# Mutating a minibinder against an Eimeriidae 5'-deoxynucleotidase

Target, a 5'-deoxynucleotidase from Eimeriidae (possibly one domain of it): MEGITQFLGFVGSIKRLKRAGWLRHIDSRDAESVGDHSFGVAAHFLALSDKDLCVNGQCADRSRCIMMALTHDLAESIVGDITPQDPVTPKEKAKREGEAIRTICSSLEKTRANELIELWEEYERGHSAEAQLVKDADKFDMIVQAYDYEQRYGVSLEEFFVSTETVFKTDTFKALSRNLRDKRNTWINSKP

Starting design, a 63-residue helical minibinder: SKEELLKRAYEILVFLFDYDYDKEGFRLLVKKFGNVDDEEIIEEYFADFKNLYENGLFYELFR

Here is the predicted structure of the unmutated complex.
């Protein structure tokens, strides 16, 4: 039981850790946390139909997608936001995250720890239907949040929409992205 | 400028892709916000971006 409380301490850290990429645009009090983002990614899989969970004829397990979404950013509780001012290569970042997930899980019962580490590794590899859907949901959650900020705070986040125009790999998220972008275009063109 | 464009692209793409990057996303940013339509220049910019990113050298631009 003490090991579970330690694990939840790391969860608490991401609930307080602001997503730094918003802070140039949004007051820090309004910026979502890593925990908020992780919930948003997981929530996609509450809403998607069974049909929406199929990628190239392989249908993902809804529960595994939810678990993967909640797991995918836990390493940030230790690694934090690496800033542009940090001399860190992608390889070094990946190494630090792999060490972090193992530390976070180290106090848990062995079977539970191994499952969480496997979820994180599956996500990082990005090959399974579950991982492909969660990686797309991660990016889509970000542009949903960007659209919400544009509407509530009157900021322009056009660069986030431009840079993500072709990044979605699954048919489900390509369709969701097209729908959101059409809605945003209508909203932009209706402004006085 | 080229330098400011690369810095901005880094901030966005690092945020969006968790230290992965998307060449088409980069190309679209350069075309739209850098006003660059020459594909050879875009490839040069991407090669410079990739080098800075993969070698952890972007911090020198933010000093």
């Amino acid at each position: 039981m003490e090991g579970i409380t330690q694990f939840l301490g790391f969860v608490g850290s991401i609930k307080r850790l602001k997503r730094a990429g918003w802070l140039r645009h949004i007051d820090s009090r309004d910026a979502e946390s890593v925990g908020d983002h992780s919930f948003g990614v997981a929530a996609h899989f509450l809403a998607l139909s069974d049909k929406d969970l199929c990628v190239n004829g392989q249908c993902a397990d809804r529960s595994r997608c939810i678990m993967m979404a909640l797991t995918h950013d836990l390493a940030e509780s230790i690694v934090g936001d690496i800033t542009p001012q940090d001399p860190v290569t992608p390889k070094e970042k990946a190494k630090r995250e792999g060490e972090a997930i193992r530390t976070i899980c180290s106090s848990l019962e062995k079977t539970r720890a191994n499952e969480l580490i496997e979820l994180w590794e599956e996500y990082e590899r990005g090959h399974s239907a579950e991982a492909q859907l969660v990686k797309d949901a991660d990016k889509f959650d970000m542009i949903v949040q960007a659209y919400d900020y544009e509407q509530r705070y009157g900021v322009s986040l056009e660069e986030f929409f431009v840079s993500t125009e072709t990044v979605f790999k699954t048919d489900t998220f390509k369709a969701l992205s097209r729908n959101l972008r059409d809605k945003r275009n209508t909203w932009i063109n209706s402004k006085p | 400028s080229k330098e400011e464009l690369l810095k901005r692209a880094y901030e966005i793409l690092v945020f969006l892709f968790d230290y992965d990057y998307d060449k088409e996303g980069f190309r679209l940013l350069v075309k739209k916000f850098g006003n660059v339509d020459d594909e050879e220049i875009i490839e040069e910019y991407f090669a410079d971006f990739k080098n800075l990113y993969e070698n952890g050298l972007f911090y020198e631009l933010f000093r």

The site on the target included a proline-containing stretch from I82 to P90 and a partly acidic segment from E158 to V167, together with A20, G21, R24, K93, E97 and helical residues from K135 to M142. All structures and binding outcomes were computational estimates, and none was measured. Each round mutated the best design so far, called the parent, and was compared with it.

## Round 1: L29K and Y59L

With L29K and Y59L, computed binding went down sharply, and no reliable complex was modelled. In the parent, binder L29 lay against target E159 and S163, while Y59 covered target Q85, D86 and P87. A charge may have been poorly accommodated at position 29, but the two effects were not separated.

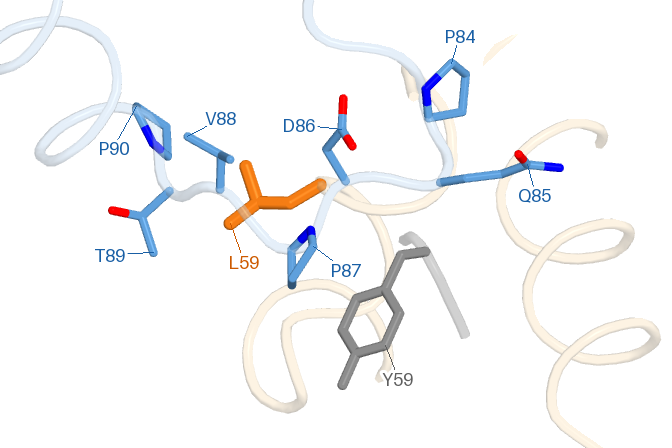
Y59L, with the variant laid onto the parent's pose near target P84 to P90, showing the old side chain in gray, the new in orange and target residues in blue. Dashes in these pictures mark polar contacts in a single prediction; the text goes by what most predictions agree on, which may be fewer bonds.

## Round 2: D18E and L29I

D18E with L29I gave a poorer predicted binder. Binder D18 had formed a salt bridge with target K93. The longer glutamate exchanged this for a hydrogen bond to target Y123 and remained among acidic residues, probably with less compensation for their repulsion. Binder I29 kept target S163 but no longer reached E159.

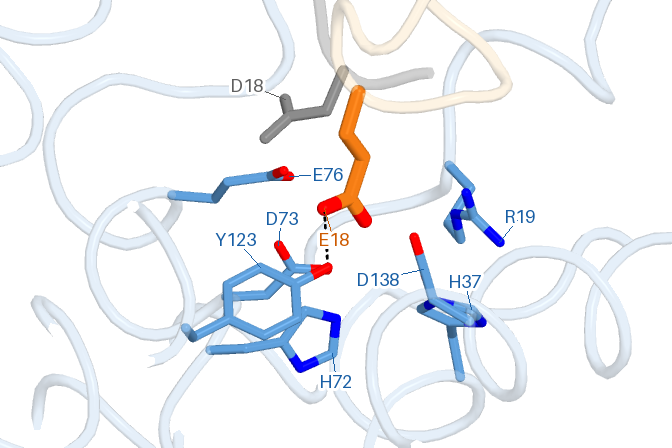
D18E, with target residues including D73, E76, Y123 and D138.

## Round 3: L28F and L29K

L28F and L29K were predicted to be strongly deleterious together. Binder L28 had rested on target E165, but the variant could not be placed with confidence, so its contacts were unknown. The recurrence of L29K suggested that lysine replaced leucine's nonpolar packing poorly, despite the nearby target E159.

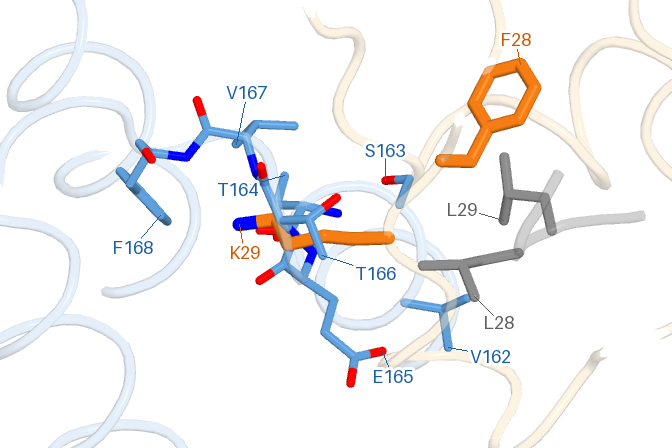
L29K and L28F, with the variant laid onto the parent's pose near target V162 to F168.

## Round 4: I12N, F17W and L29K

Computed binding went down with I12N, F17W and L29K, and the pose was again uncertain. Binder I12 had touched target E159, and F17 had met target K139 and V167. Making both 12 and 29 polar may have weakened packing along the target helix, although the bulk of tryptophan could also have contributed.

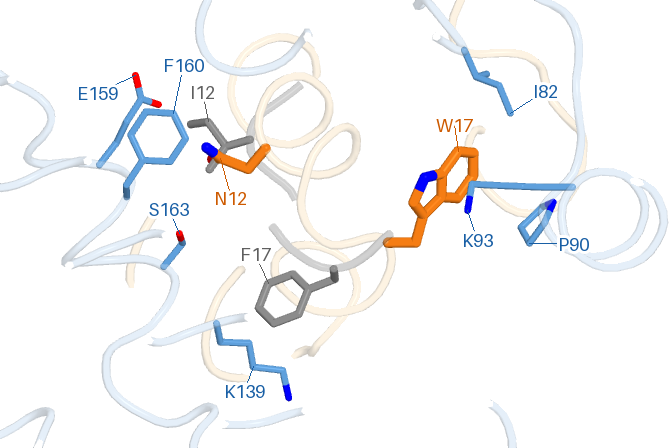
F17W and I12N, with target residues including K93, K139, E159 and F160.

## Round 5: F17Y and F62L

The pair F17Y and F62L was predicted to be about neutral and was not kept. Binder Y17 retained target K139 and V167 and added a hydrogen bond to the backbone of target S163. The smaller L62 lost steady contact with target P84. A gain and a loss may have cancelled, or neither mattered much.

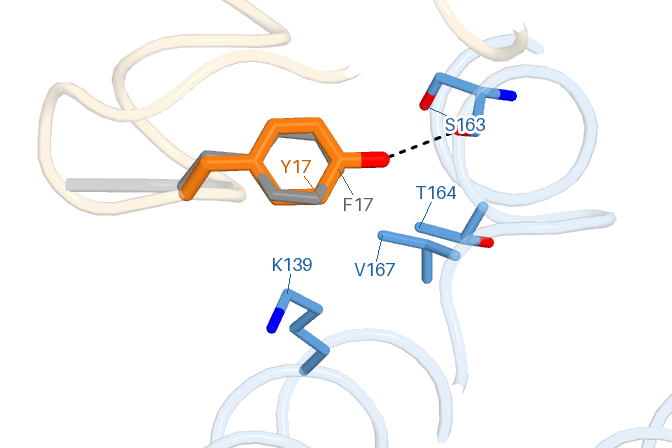
F17Y beside target K139, S163, T164 and V167.

## Round 6: L13F and F33A

L13F and F33A left computed binding essentially unchanged, so the starting design remained the parent. Binder position 13 only grazed target S163 with either side chain. Alanine at 33 gave up the ring's contacts with target E158, E159 and V162, which suggested that these were dispensable, at least alongside L13F.

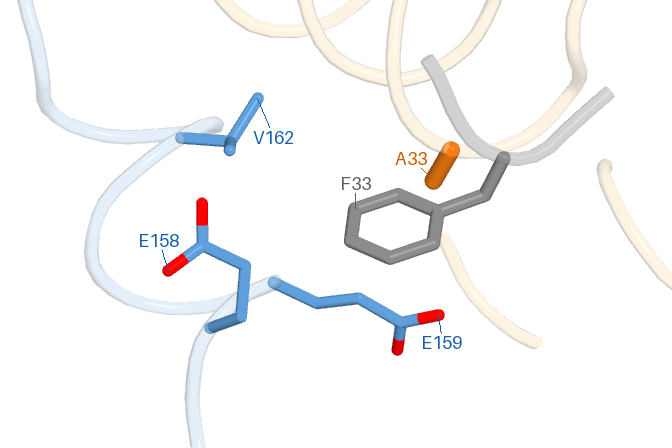
F33A beside target E158, E159 and V162.

## Round 7: I12L and L16A

I12L and L16A produced a better predicted binder, which became the parent. Binder L12 reached target F160 and S163 as well as E159. Alanine at 16 kept target M142 but relinquished F160 and T164. Leucine branches farther from the backbone than isoleucine, which may have let position 12 take over packing against F160 as position 16 shrank.

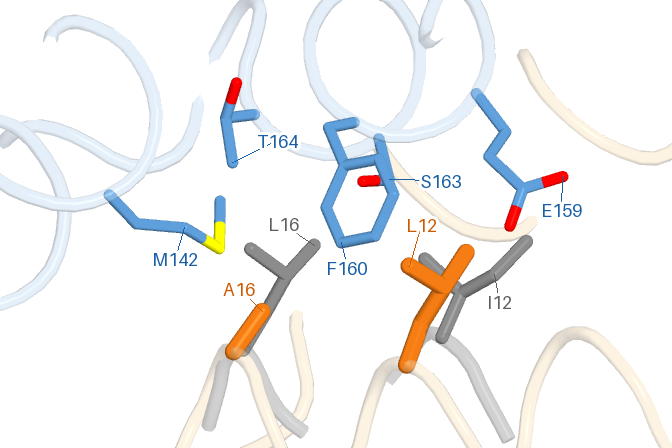
L16A and I12L, with target M142, E159, F160, S163 and T164.

## Round 8: E11D and D22R

After E11D and D22R, computed binding went down. Binder D11 preserved the salt bridge to target R24, but R22 lost a hydrogen bond to target T166 and, while touching V167, brought positive charge near target K169. The binder also shifted, separating its A16 from target M142 and its F17 from target K139. Either repulsion or the shift could have been responsible.

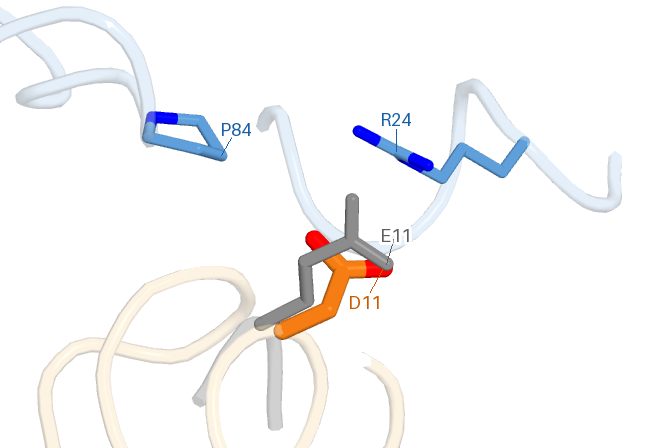
E11D beside target R24 and P84.

## Round 9: E11L and K32R

E11L plus K32R was predicted to be beneficial, and both were carried forward. Binder L11 gave up the salt bridge to target R24 but still lay against that residue and also reached target P84. Binder R32 kept the salt bridge to target E158 and added contact with V162. Broader packing apparently outweighed the lost charge pair, though neither mutation was tested alone.

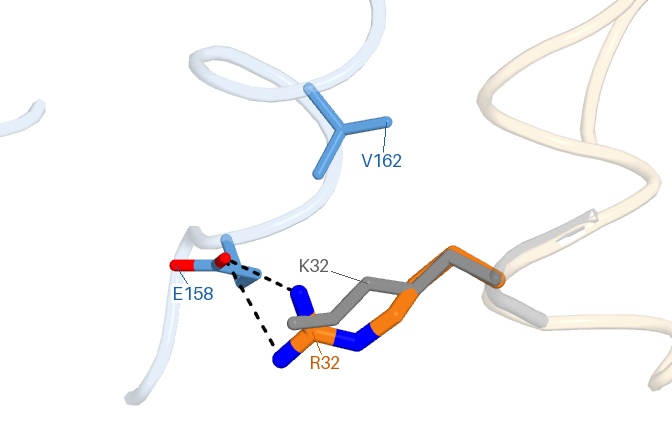
K32R beside target E158 and V162.

## Round 10: A9V, L28N and G56N

A9V, L28N and G56N made a far poorer predicted binder. Binder N28 replaced leucine's packing against target E165 with a hydrogen bond, N56 settled against target T89, and position 9 still had no steady target contact. These contacts did not explain so large a drop. Valine and asparagine favor helices less than alanine and leucine, so the binder's first two helices may have suffered.

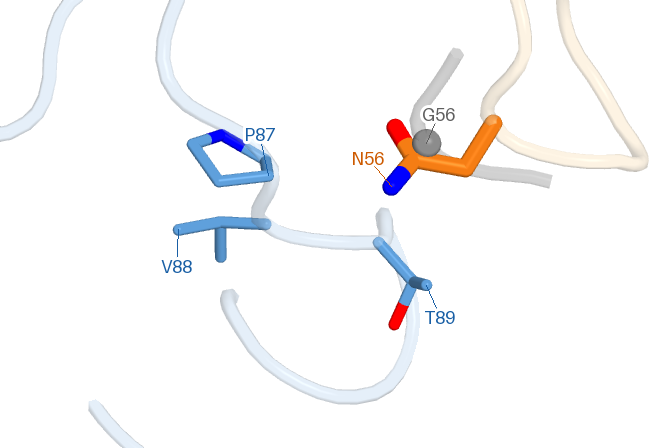
G56N beside target P87, V88 and T89.

## Round 11: Y19D, F46Y and G56N

Computed binding went up with Y19D, F46Y and G56N, giving a new parent. Binder D19 lost the tyrosine's contacts with target P90 and K93, position 46 stayed out of the interface, and N56 again met target T89. Elsewhere, binder F15 moved from target R19, G21 and W22 to T83 and P84, and binder F17 gained target M142. This repacking may have supplied the benefit. Because G56N was present here too, the previous drop more likely involved A9V or L28N.

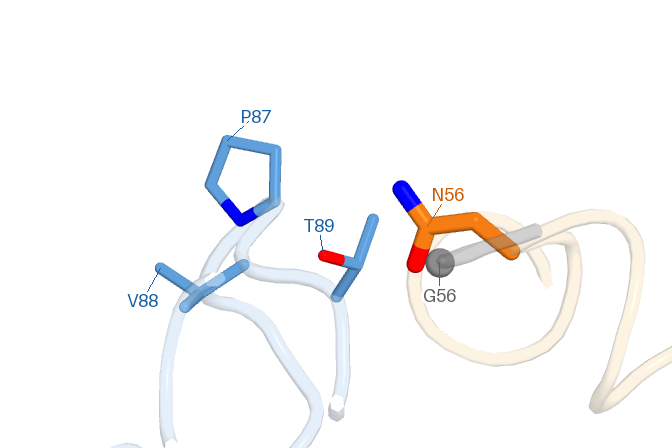
G56N, with target residues P87 to T89.

## Round 12: Y53V, N56T and Y59L

Y53V, N56T and Y59L together were predicted to be beneficial, and all entered the parent. Binder V53 kept target P90, T56 kept target T89, and L59 held target Q85 and P87 while releasing D86. Binder F15 gained target A20, and binder D19 gained target P90. Trimming two tyrosines may have allowed a closer fit. The presence of Y59L here also pointed to L29K as the likelier liability in round 1.

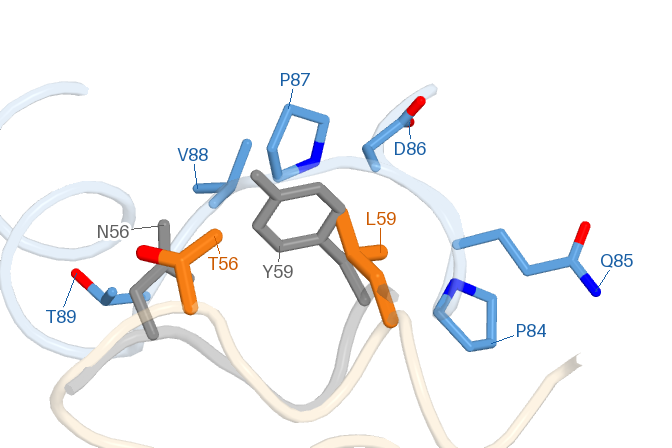
Y59L and N56T along target P84 to T89.

## Round 13: L11S, D20W and L59M

L11S, D20W and L59M sent computed binding down steeply. Binder S11 lost target P84 and scarcely reached R24, W20 forfeited the salt bridge to target K139, and M59 kept only target Q85. Binder Y10 and F15 also came away from target P84. Losses around that proline and at the lysine were both plausible causes.

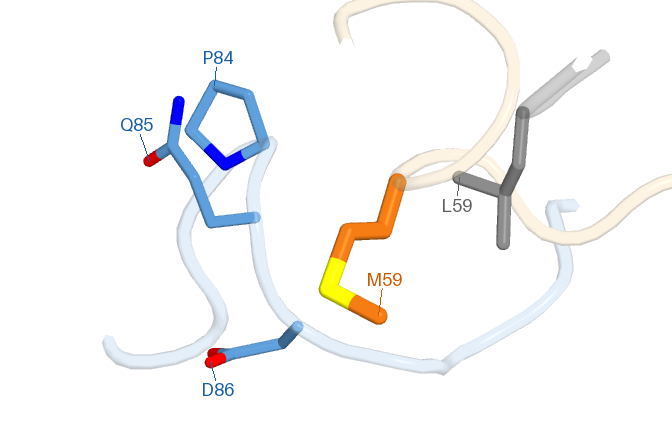
L59M near target P84, Q85 and D86, with the parent laid onto the new pose.

## Round 14: L11I and L29A

The variant carrying L11I and L29A was a much poorer predicted binder and had no dependable pose. In the parent, L11 spanned target R24 and P84, and L29 met target E159, V162 and S163. Alanine was probably too short to fill the latter space, and isoleucine's earlier branching may have fitted the former badly.

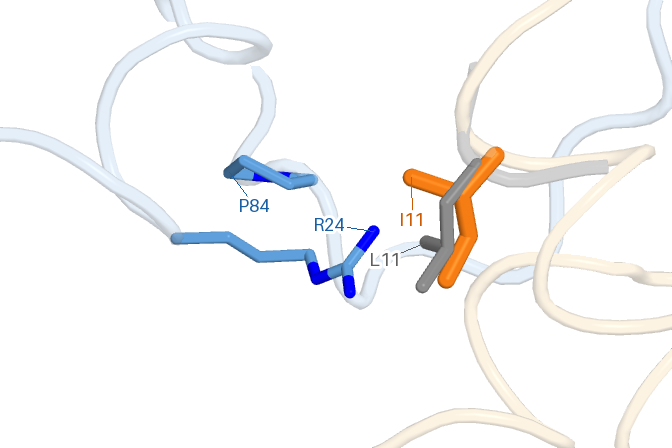
L11I beside target R24 and P84.

## Round 15: F17W, D19M and F58H

F17W, D19M and F58H were predicted to be highly deleterious as a set. Binder W17 added target I143 and a hydrogen bond to S163, M19 stayed on target P90, and H58 hydrogen-bonded to the backbone of target P84 and D86. However, binder Y10, F15 and F62 lost packing with target P84, A20 and Q85, respectively, and binder D18 approached the acidic target D73 and E76. The local gains seemed to come at the expense of the surrounding fit.

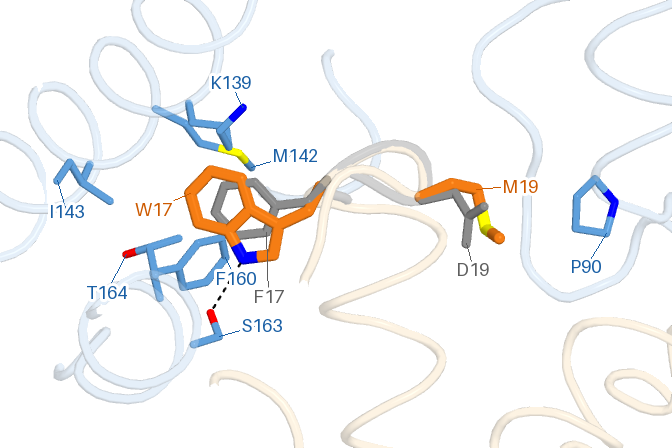
F17W and D19M, with target residues including P90, K139, M142, I143 and S163.

## Round 16: R8L and A16E

With R8L and A16E, computed binding went down. Binder L8 touched target E159 but could not form arginine's salt bridge. Binder E16 gained a salt bridge to target R19 and a hydrogen bond to the backbone of G21, while binder F15 lost target A20 and F17 lost target F160. The new polar contacts apparently did not repay these losses.

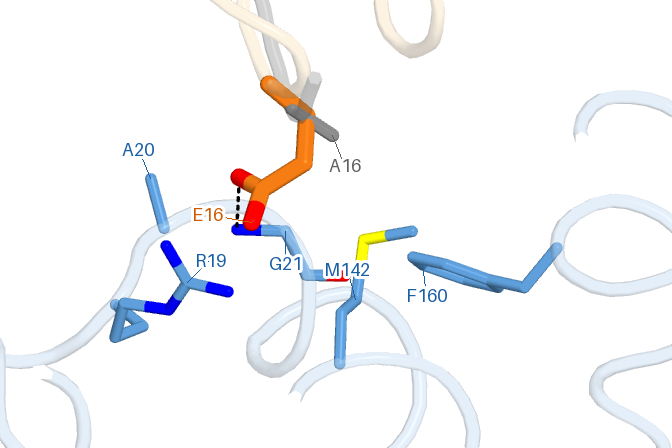
A16E among target R19, A20, G21, M142 and F160.

## Round 17: L12S, V14L and L29R

L12S, V14L and L29R yielded a far poorer predicted binder whose placement was uncertain. In the parent, L12 contacted target E159 and F160, V14 met target P90, and L29 lay along target E159, V162 and S163. As in round 4, polar residues at 12 and 29 probably disrupted nonpolar packing, though V14L could not be excluded.

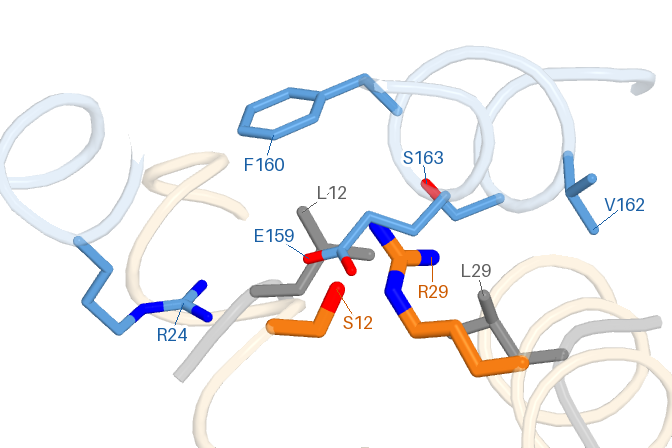
L29R and L12S, with the variant laid onto the parent's pose near target R24, E159, F160, V162 and S163.

## Round 18: R8Y, D20N and L28K

Computed binding went far down with R8Y, D20N and L28K, and no trustworthy complex emerged. The mutations removed the charges that had paired binder R8 with target E159 and binder D20 with target K139, as well as the leucine against target E165. Any of these losses could have contributed.

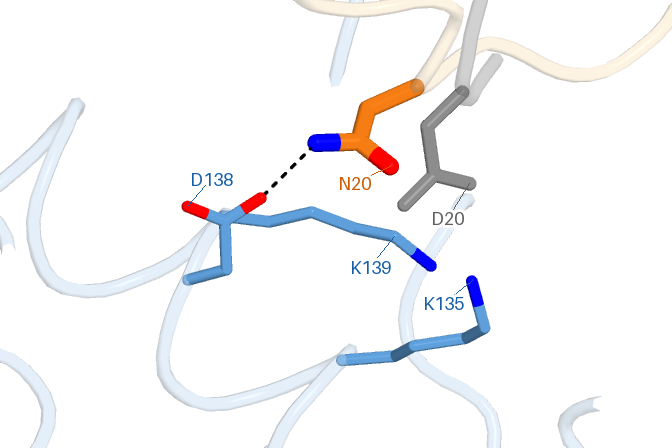
D20N beside target K135, D138 and K139.

## The resulting design and what the target favored

The best design came from round 12 and was a far better predicted binder than the start. It carried E11L, I12L, L16A, Y19D, K32R, F46Y, Y53V, G56T and Y59L, and its interface was modelled with confidence.

Final sequence: SKEELLKRAYLLLVFAFDDDYDKEGFRLLVKRFGNVDDEEIIEEYYADFKNLVENTLFLELFR

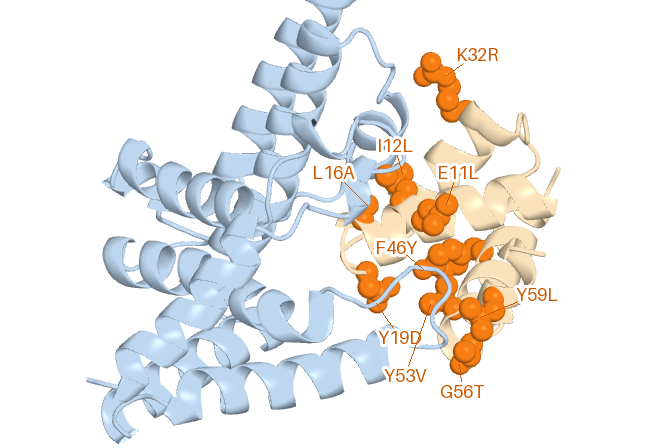
The whole final complex, with the target in pale blue, the binder in pale orange and side chains that differ from the start as orange spheres.

Mutations were always combined, so preferences at single positions remained inferences. The predictions favored a nonpolar face on the binder's first helix: leucine at 11 against target R24 and P84, leucine at 12 against target E159 and F160, and a small alanine at 16. Binder F15 covered target A20 and I82 to P84, while F17 met target K139, M142, F160 and T164. On the second helix, leucines at 28 and 29 were preferred against target E159 to E165. Moderately sized side chains at 53, 56 and 59 suited target Q85 to P90.

Around this packing, the predictions favored keeping binder R8, D18, D20 and R32 paired with target E159, K93, K139 and E158, respectively. They disfavored every combination that replaced L28 or L29, made position 12 polar, removed the charge at 8 or 20, or put tryptophan at 17. They also argued against adding hydrogen bonds where the surrounding packing was lost in exchange.